# A nanobody against a Streptosporangiales DNA-binding protein

The starting design is a nanobody modelled with all three binding loops (CDRs) resting on its target, a DNA-binding protein from Streptosporangiales.

Starting design: QVQLVESGGGLVQTGGSLRLSCAASGRTQLILAMGWFRQAPGKEREFVSSIEWFEGNTFYANSVKGRFTISRDNAKNTVYLQMNSLKAEDTAVYYCAAAGYIPINPAAPSEYTYWGQGTQVTVSS

Target: MPARRLVTALVRPPLRLDAGRVHGPGLPPPVVAAVDRLRAELAEAPFRAPTADRLGELGLTPPVLAVAERAGTILRLPGDIVLLPGADRAALRVLHDLPQPFTVGRAREALDAPRRVTIALLEHLHRQGRTERLPEGHRVPEDEQPGD

Predicted complex (target, then binder):
Amino acid sequence: MPARRLVTALVRPPLRLDAGRVHGPGLPPPVVAAVDRLRAELAEAPFRAPTADRLGELGLTPPVLAVAERAGTILRLPGDIVLLPGADRAALRVLHDLPQPFTVGRAREALDAPRRVTIALLEHLHRQGRTERLPEGHRVPEDEQPGD
Amino acid sequence: QVQLVESGGGLVQTGGSLRLSCAASGRTQLILAMGWFRQAPGKEREFVSSIEWFEGNTFYANSVKGRFTISRDNAKNTVYLQMNSLKAEDTAVYYCAAAGYIPINPAAPSEYTYWGQGTQVTVSS
């Protein structure tokens, strides 16, 4: 079957064939490709969300972002910030290791993130109840550590 | 940024048990999932088991369900694979893998960024 041969040759990460079946959410190839480029972009700097212009260069247009978000392949935050799934949990883990309380400046340094991304992550975590705002900064409550 | 080191492989008889360990070092805060793959000579690398770091959800290949158990020790940044009722077909090099995001398809090797060097498991009759 021509489709069988062609599908095998065109299978790309994160989608895979297994016994002739496509693994993953069944996303359109342009969405898969754009998410793969995002994964490469963030591999060494998971909190350095691309700028709006850079998102366009990666193929992460608003329609693509909507599909990717619905599929759970990206994390979107207010302010056009796009990260990978679980980046908020990774950020919380980093922030937990700081002396408590901490400033935005200290958080930015620890995350190795632009200021806009750091603020968006802190606001996101605060809305989830995972961090607290204090007059002197922010803190992670003791009960927000991963379970064993 | 993340290094993974497997240990615990070896030679065991059919029906025996082994426990594999994988210790992560470096920027371990970035790890959101870890898993085990294996590769027998002449075969493709295949999924064995994985665990999500925060939620603790576990996944198993059908061939190992009920015999293998994955677990983690958050304090040591280490995952374990307890392998019981071993069979000849379990003979392979076992690789530890880690992802810096939560995988949609935990069985796909392409979801994992960091890989260990592997540890040999040999099951003899």

Numbering is sequential along each chain, without an antibody scheme. CDR1 reaches from target Pro46 and Phe47 to the helix bearing Arg89, Arg93 and Asp97. CDR2 meets the same helix, while CDR3 lies against target Arg39 and the Leu84–Gly86 loop.

Every structure here is computed rather than measured, and every effect comes from comparing predicted interfaces. Each mutant is made from, and compared with, the template, the best design so far.

## Hydrophobic contacts of CDR1 and CDR3

What does L30A do in CDR1?

Prediction: It is expected to give a much weaker binder. Leu30 rests against target Pro46 and Phe47, a nonpolar patch that alanine is probably too short to cover. The mutant cannot be placed reliably.

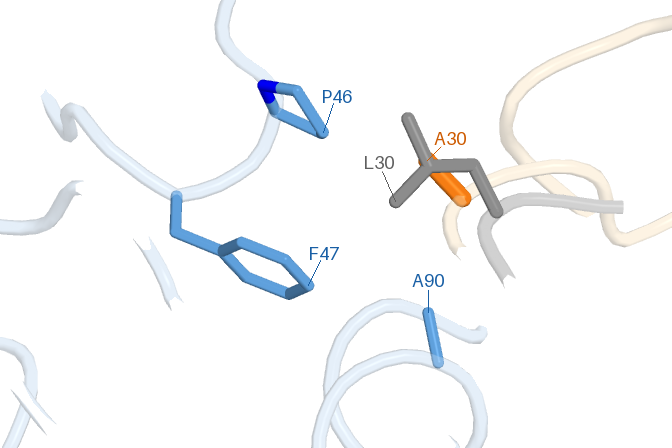
L30A beside target Pro46, Phe47 and Ala90, with the old side chain gray, the new one orange and target residues blue. Here and below, any dashes link polar atoms that lie close in one sampled model; some don't hold up in repeat predictions, and the text doesn't count them.

How does Y101F+I104E fare in CDR3?

Prediction: Predicted affinity decreases sharply. Tyr101 hydrogen-bonds to target Arg39, and Ile104 touches target Gly72 and Thr73. Removing the hydroxyl or adding a charge could each be costly, but no dependable pose separates the two.

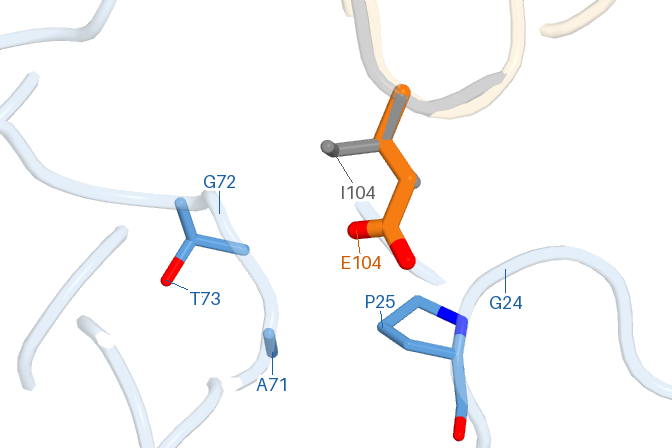
I104E laid onto the template's pose, near target Gly72 and Thr73.

What follows from Y101G?

Prediction: Predicted binding is greatly reduced. The new pose is uncertain, but glycine can supply neither the hydrogen bond nor the ring that lies against target Arg39, Leu84 and Pro85. It may also loosen the loop.

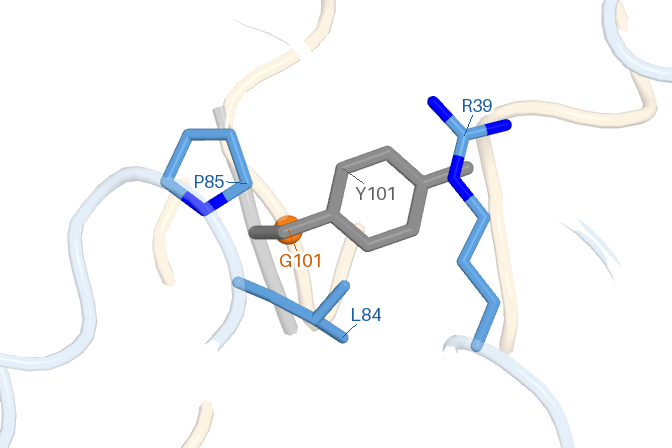
Y101G laid onto the template's pose, with target Arg39, Leu84 and Pro85.

What about I102V, next along the loop?

Prediction: It is predicted to impair binding. Ile102 contacts target Pro85 and Gly86 and makes a backbone hydrogen bond to the proline. Valine could keep that bond, so lost packing is the likelier cause, though no reliable pose confirms it.

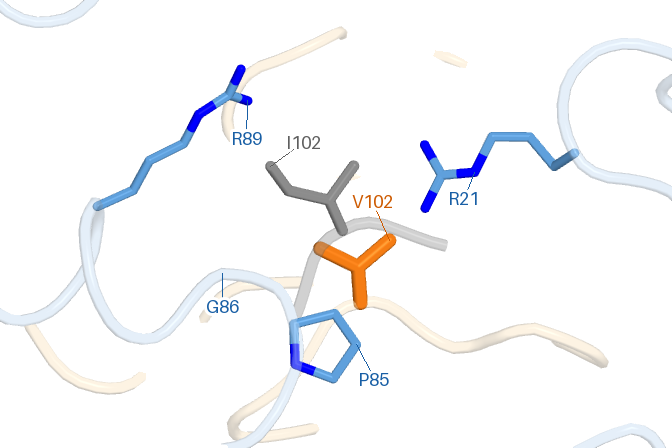
I102V near target Pro85 and Gly86.

## CDR1 and CDR2 around the target's Arg89–Asp97 helix

How does Q29A+F54Y, spanning both loops, compare?

Prediction: This mutant is expected to be a weaker binder. Alanine cannot make Gln29's hydrogen bond to target Asp97, and tyrosine adds a hydroxyl where Phe54 meets target Arg89, Arg93 and Pro146. The pose is unresolved, and either substitution could contribute.

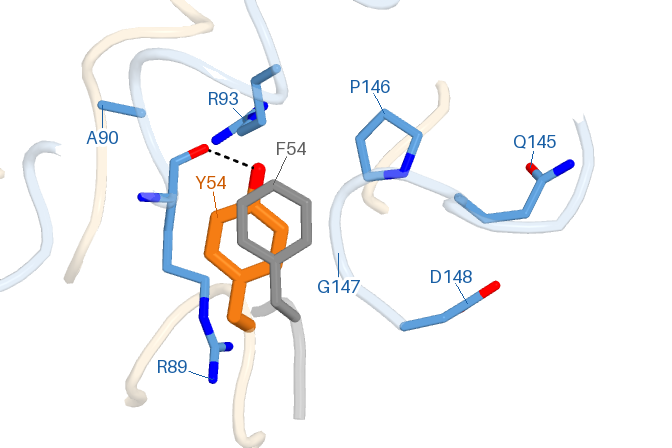
F54Y in the double mutant, with target Arg89, Arg93 and Pro146.

What happens with L32F+Y114T, in CDR1 and CDR3?

Prediction: The pair is predicted to impair binding severely. Leu32 sits against target Gly86 and Ala90, whereas Tyr114 only grazes target Ala43. Crowding by phenylalanine is plausible, but the substitutions come together and yield no trustworthy pose.

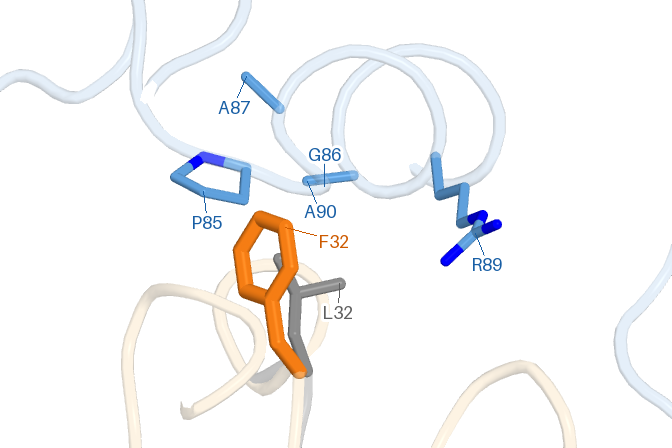
L32F laid onto the template's pose, near target Gly86 and Ala90.

What does F54Y do alone?

Prediction: Predicted affinity decreases steeply. The site formed by target Arg89, Arg93 and Pro146 may not accommodate the hydroxyl. With neither mutant placed reliably, the contacts do not explain why the loss exceeds that of Q29A+F54Y.

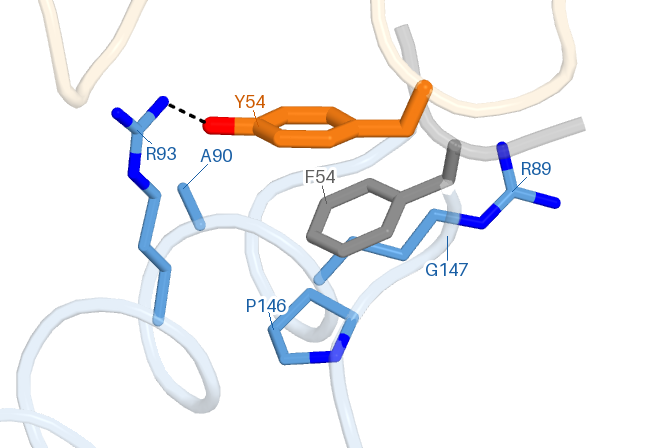
F54Y among target Arg89, Ala90, Arg93 and Pro146.

And F54L?

Prediction: Predicted binding is reduced. Leucine still touches target Arg89 but loses Arg93 and Pro146. The pose shifts, and binder Gln29 loses its hydrogen bond to target Asp97. A flat phenyl ring apparently spans these arginine and proline surfaces better.

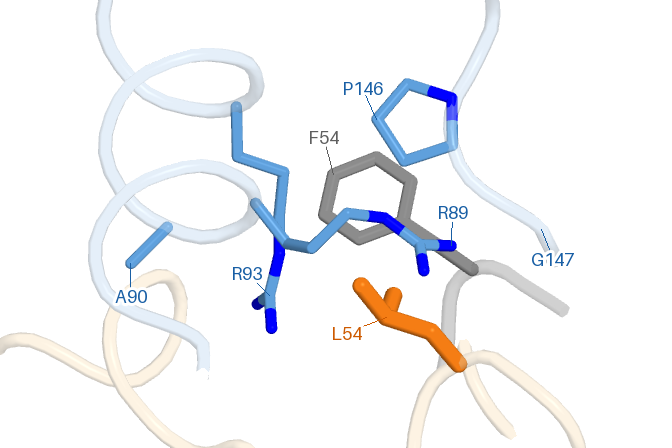
F54L with target Arg89, Arg93 and Pro146.

What is the effect of E55Q in CDR2?

Prediction: A weaker binder is expected. Glu55 forms a salt bridge with target Arg89. Glutamine is similar in size but neutral, which points to the lost charge, although its placement is uncertain.

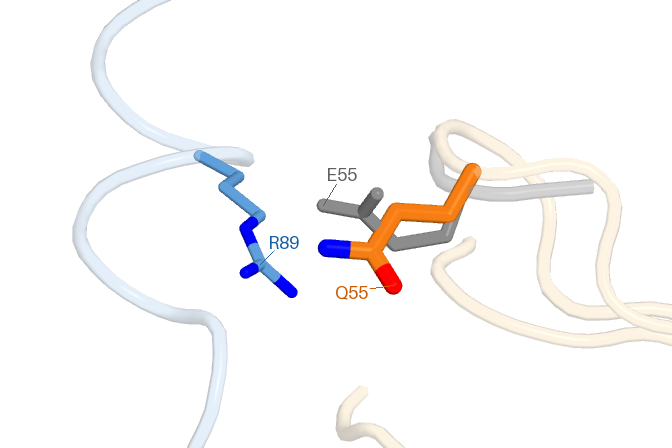
E55Q laid onto the template's pose, beside target Arg89.

How does L32W fare in CDR1?

Prediction: Predicted binding is strongly reduced. No convincing pose emerges, and tryptophan is probably too bulky for leucine's place against target Gly86 and Ala90.

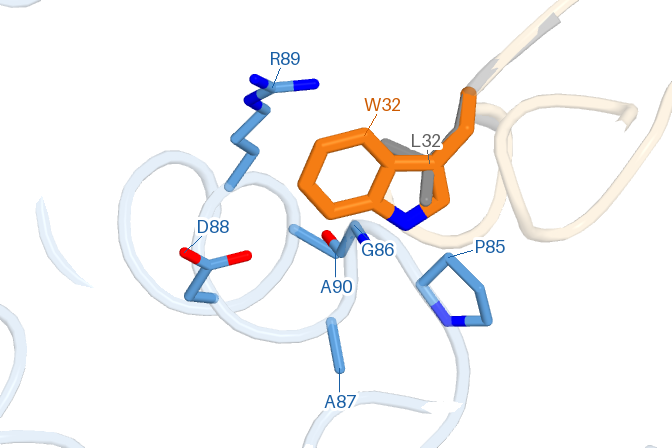
L32W laid onto the template's pose, along target Pro85 to Ala90.

What about its neighbour, with I31E?

Prediction: This is expected to be a far weaker binder. Ile31 hydrogen-bonds to target Arg93 through its backbone, as glutamate also could, so the contacts do not explain the loss. The mutant has no settled pose; perhaps isoleucine supports the loop's shape.

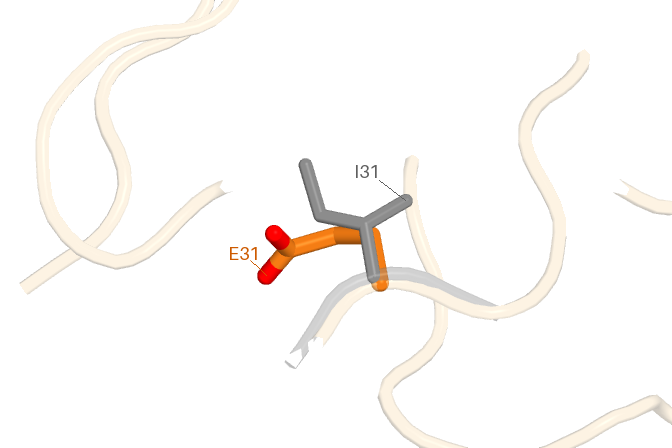
I31E laid onto the template's pose, with no target residue close enough to draw.

## CDR1 and CDR3 across the target's helices and loops

What does Q29R+I104T do?

Prediction: Predicted affinity increases, and this mutant becomes the template. Arg29 keeps glutamine's contact with target Val94 but not, in this model, those with Arg93 and Asp97. Thr104 keeps target Thr73 and loses Gly72. As the pose shifts, binder Arg27 hydrogen-bonds to the backbone of target Glu44, and binder Leu30 leaves target Phe47. These exchanges offer no clear explanation, and neither substitution can be credited alone.

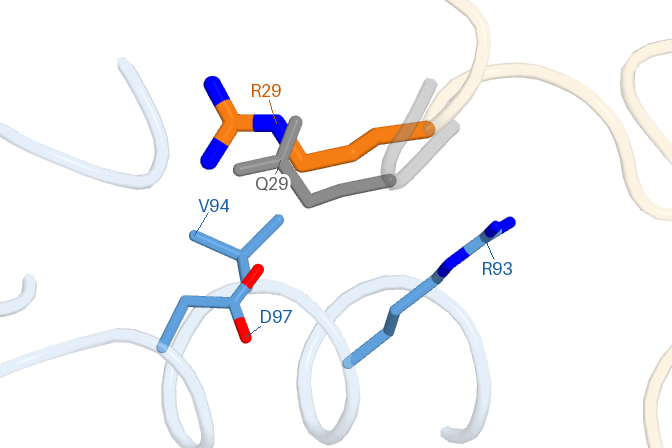
Q29R beside target Arg93, Val94 and Asp97.

What follows from G100F in CDR3?

Prediction: It is predicted to improve binding greatly and is carried forward. Gly100 has no consistent contact, whereas Phe100 lies against target Glu44 and Pro46, probably covering unused surface. The binder shifts: its Leu30 regains target Phe47 and its Phe54 reaches target Gly147. The gains apparently outweigh losses that include hydrogen bonds to the target backbone at Glu44 and Pro85.

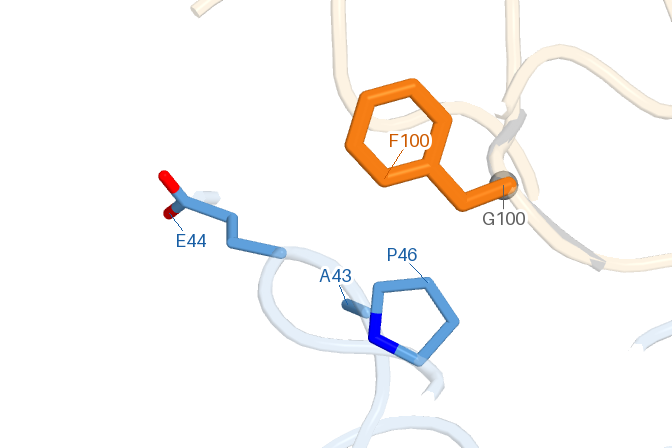
G100F near target Ala43, Glu44 and Pro46, with the old binder laid onto the new pose.

How does L32V in CDR1 compare?

Prediction: Predicted binding is improved, and Val32 joins the template. Valine keeps the contact with target Gly86, while binder Thr28, Trp53 and Asn77 gain contacts with target Arg93 and binder Phe54 leaves target Gly147. The shorter side chain may let the nanobody settle against the helix.

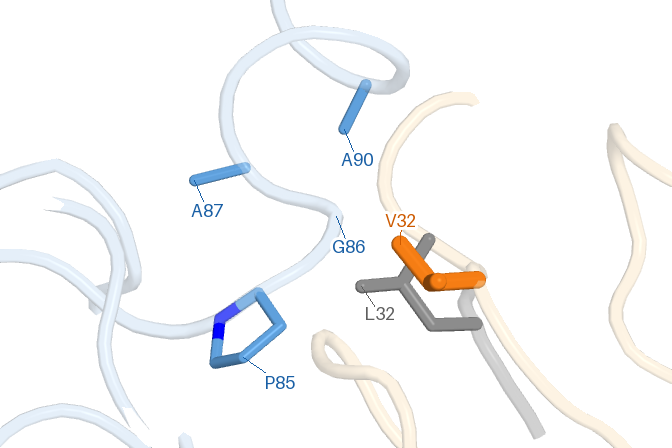
L32V near target Gly86 and Ala90.

And V32S?

Prediction: Predicted binding is essentially unchanged, so valine stays. Serine only brushes target Gly86 and Ala90. In the shifted pose, binder Trp53 leaves target Arg93, while binder Phe54 and Phe59 reach target Gly86 and Ala19, respectively. Small size seems to matter more here than hydrophobicity.

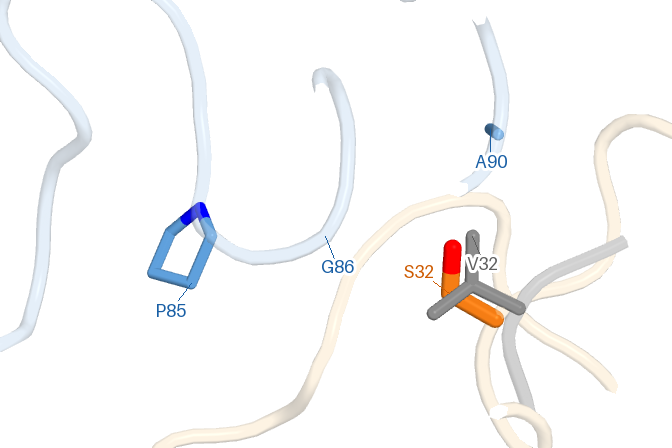
V32S with target Pro85, Gly86 and Ala90.

## Around target Arg39, Glu44 and Arg89

What is the effect of Y101D in CDR3?

Prediction: Predicted affinity decreases greatly. In this template, Tyr101 leans on target Arg39 and Leu84. Aspartate might attract the arginine, but that apparently cannot replace the ring's packing, and the mutant finds no reliable pose.

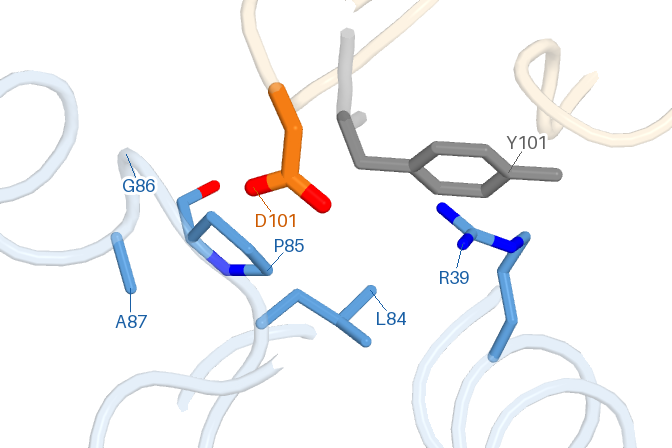
Y101D near target Arg39 and Leu84.

What happens with E55D+Y114H, in CDR2 and CDR3?

Prediction: The pair is predicted to impair binding. Asp55 keeps the salt bridge to target Arg89, but His114 loses the hydrogen bond and packing that tyrosine now makes with target Glu44. The pose shifts, taking binder Phe100 and Thr113 off that glutamate and Phe100 off target Pro46. This suggests a cost at position 114, though neither substitution is tested alone.

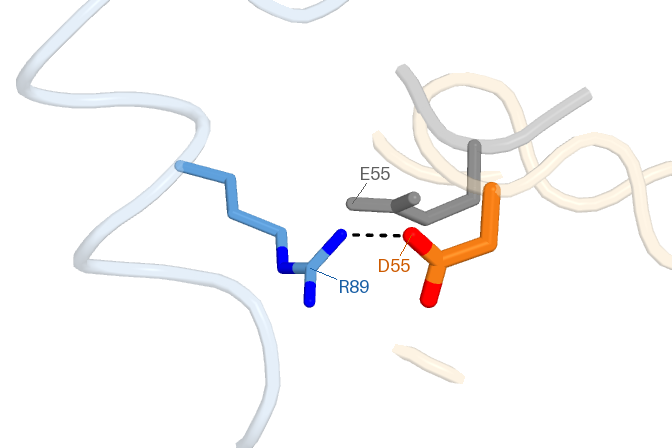
E55D beside target Arg89.

How does V32L+Y101K, in CDR1 and CDR3, fare?

Prediction: A much weaker binder is expected. Leucine undoes the earlier gain beside target Gly86. Lysine removes the ring lying on target Arg39 and Leu84 and may be repelled by the arginine. Both probably contribute, but the pose is uncertain.

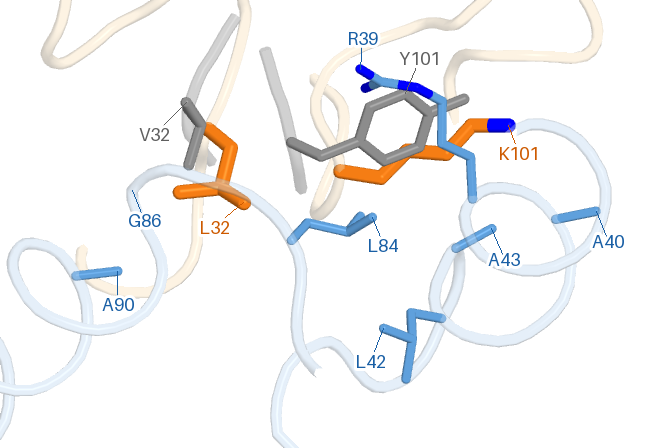
V32L+Y101K with target Arg39, Leu84, Gly86 and Ala90.

## What this target wants from a binder

The best design carries Q29R+L32V+G100F+I104T. Its interface is confidently modelled, and it is expected to be a far stronger binder than the starting design.

Final design: QVQLVESGGGLVQTGGSLRLSCAASGRTRLIVAMGWFRQAPGKEREFVSSIEWFEGNTFYANSVKGRFTISRDNAKNTVYLQMNSLKAEDTAVYYCAAAFYIPTNPAAPSEYTYWGQGTQVTVSS

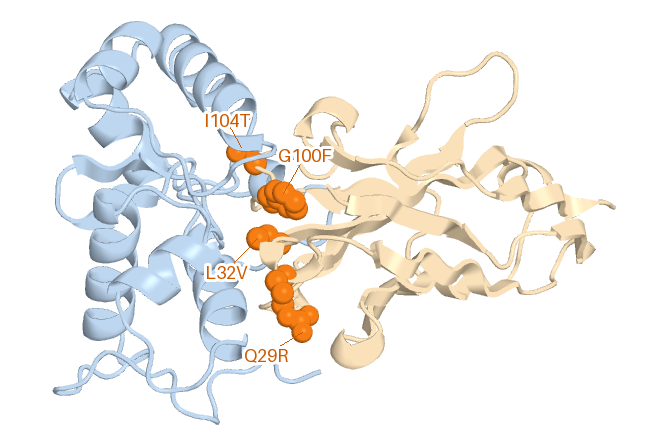
The final complex, with the target pale blue, the binder pale orange and side chains that differ from the start as orange spheres.

The predictions favor nonpolar cover for the target's Glu44–Phe47 loop, supplied by binder Leu30 and Phe100, with Tyr114 hydrogen-bonding to the glutamate. They also favor binder Tyr101 against target Arg39 and Leu84, and binder Ile102 against target Pro85 and Gly86.

Along the target's Arg89–Asp97 helix, they favor phenylalanine at binder position 54, an acidic side chain at 55 and a small one, valine or serine, at 32. In the final model, target Arg93 takes hydrogen bonds from binder Thr28, Asn74 and Asn77. Binder Arg29 forms a salt bridge with target Asp97 despite the like charge of Arg93 nearby, and binder Thr104 joins Glu111 in engaging target Arg39. Arg29 and Thr104 are supported only as a pair.

The predictions argue against bulk at binder position 32, shortening Leu30 or Ile102, glutamate at 31, tyrosine or leucine at 54, neutralizing Glu55, and trading Tyr101 for glycine or a charged residue.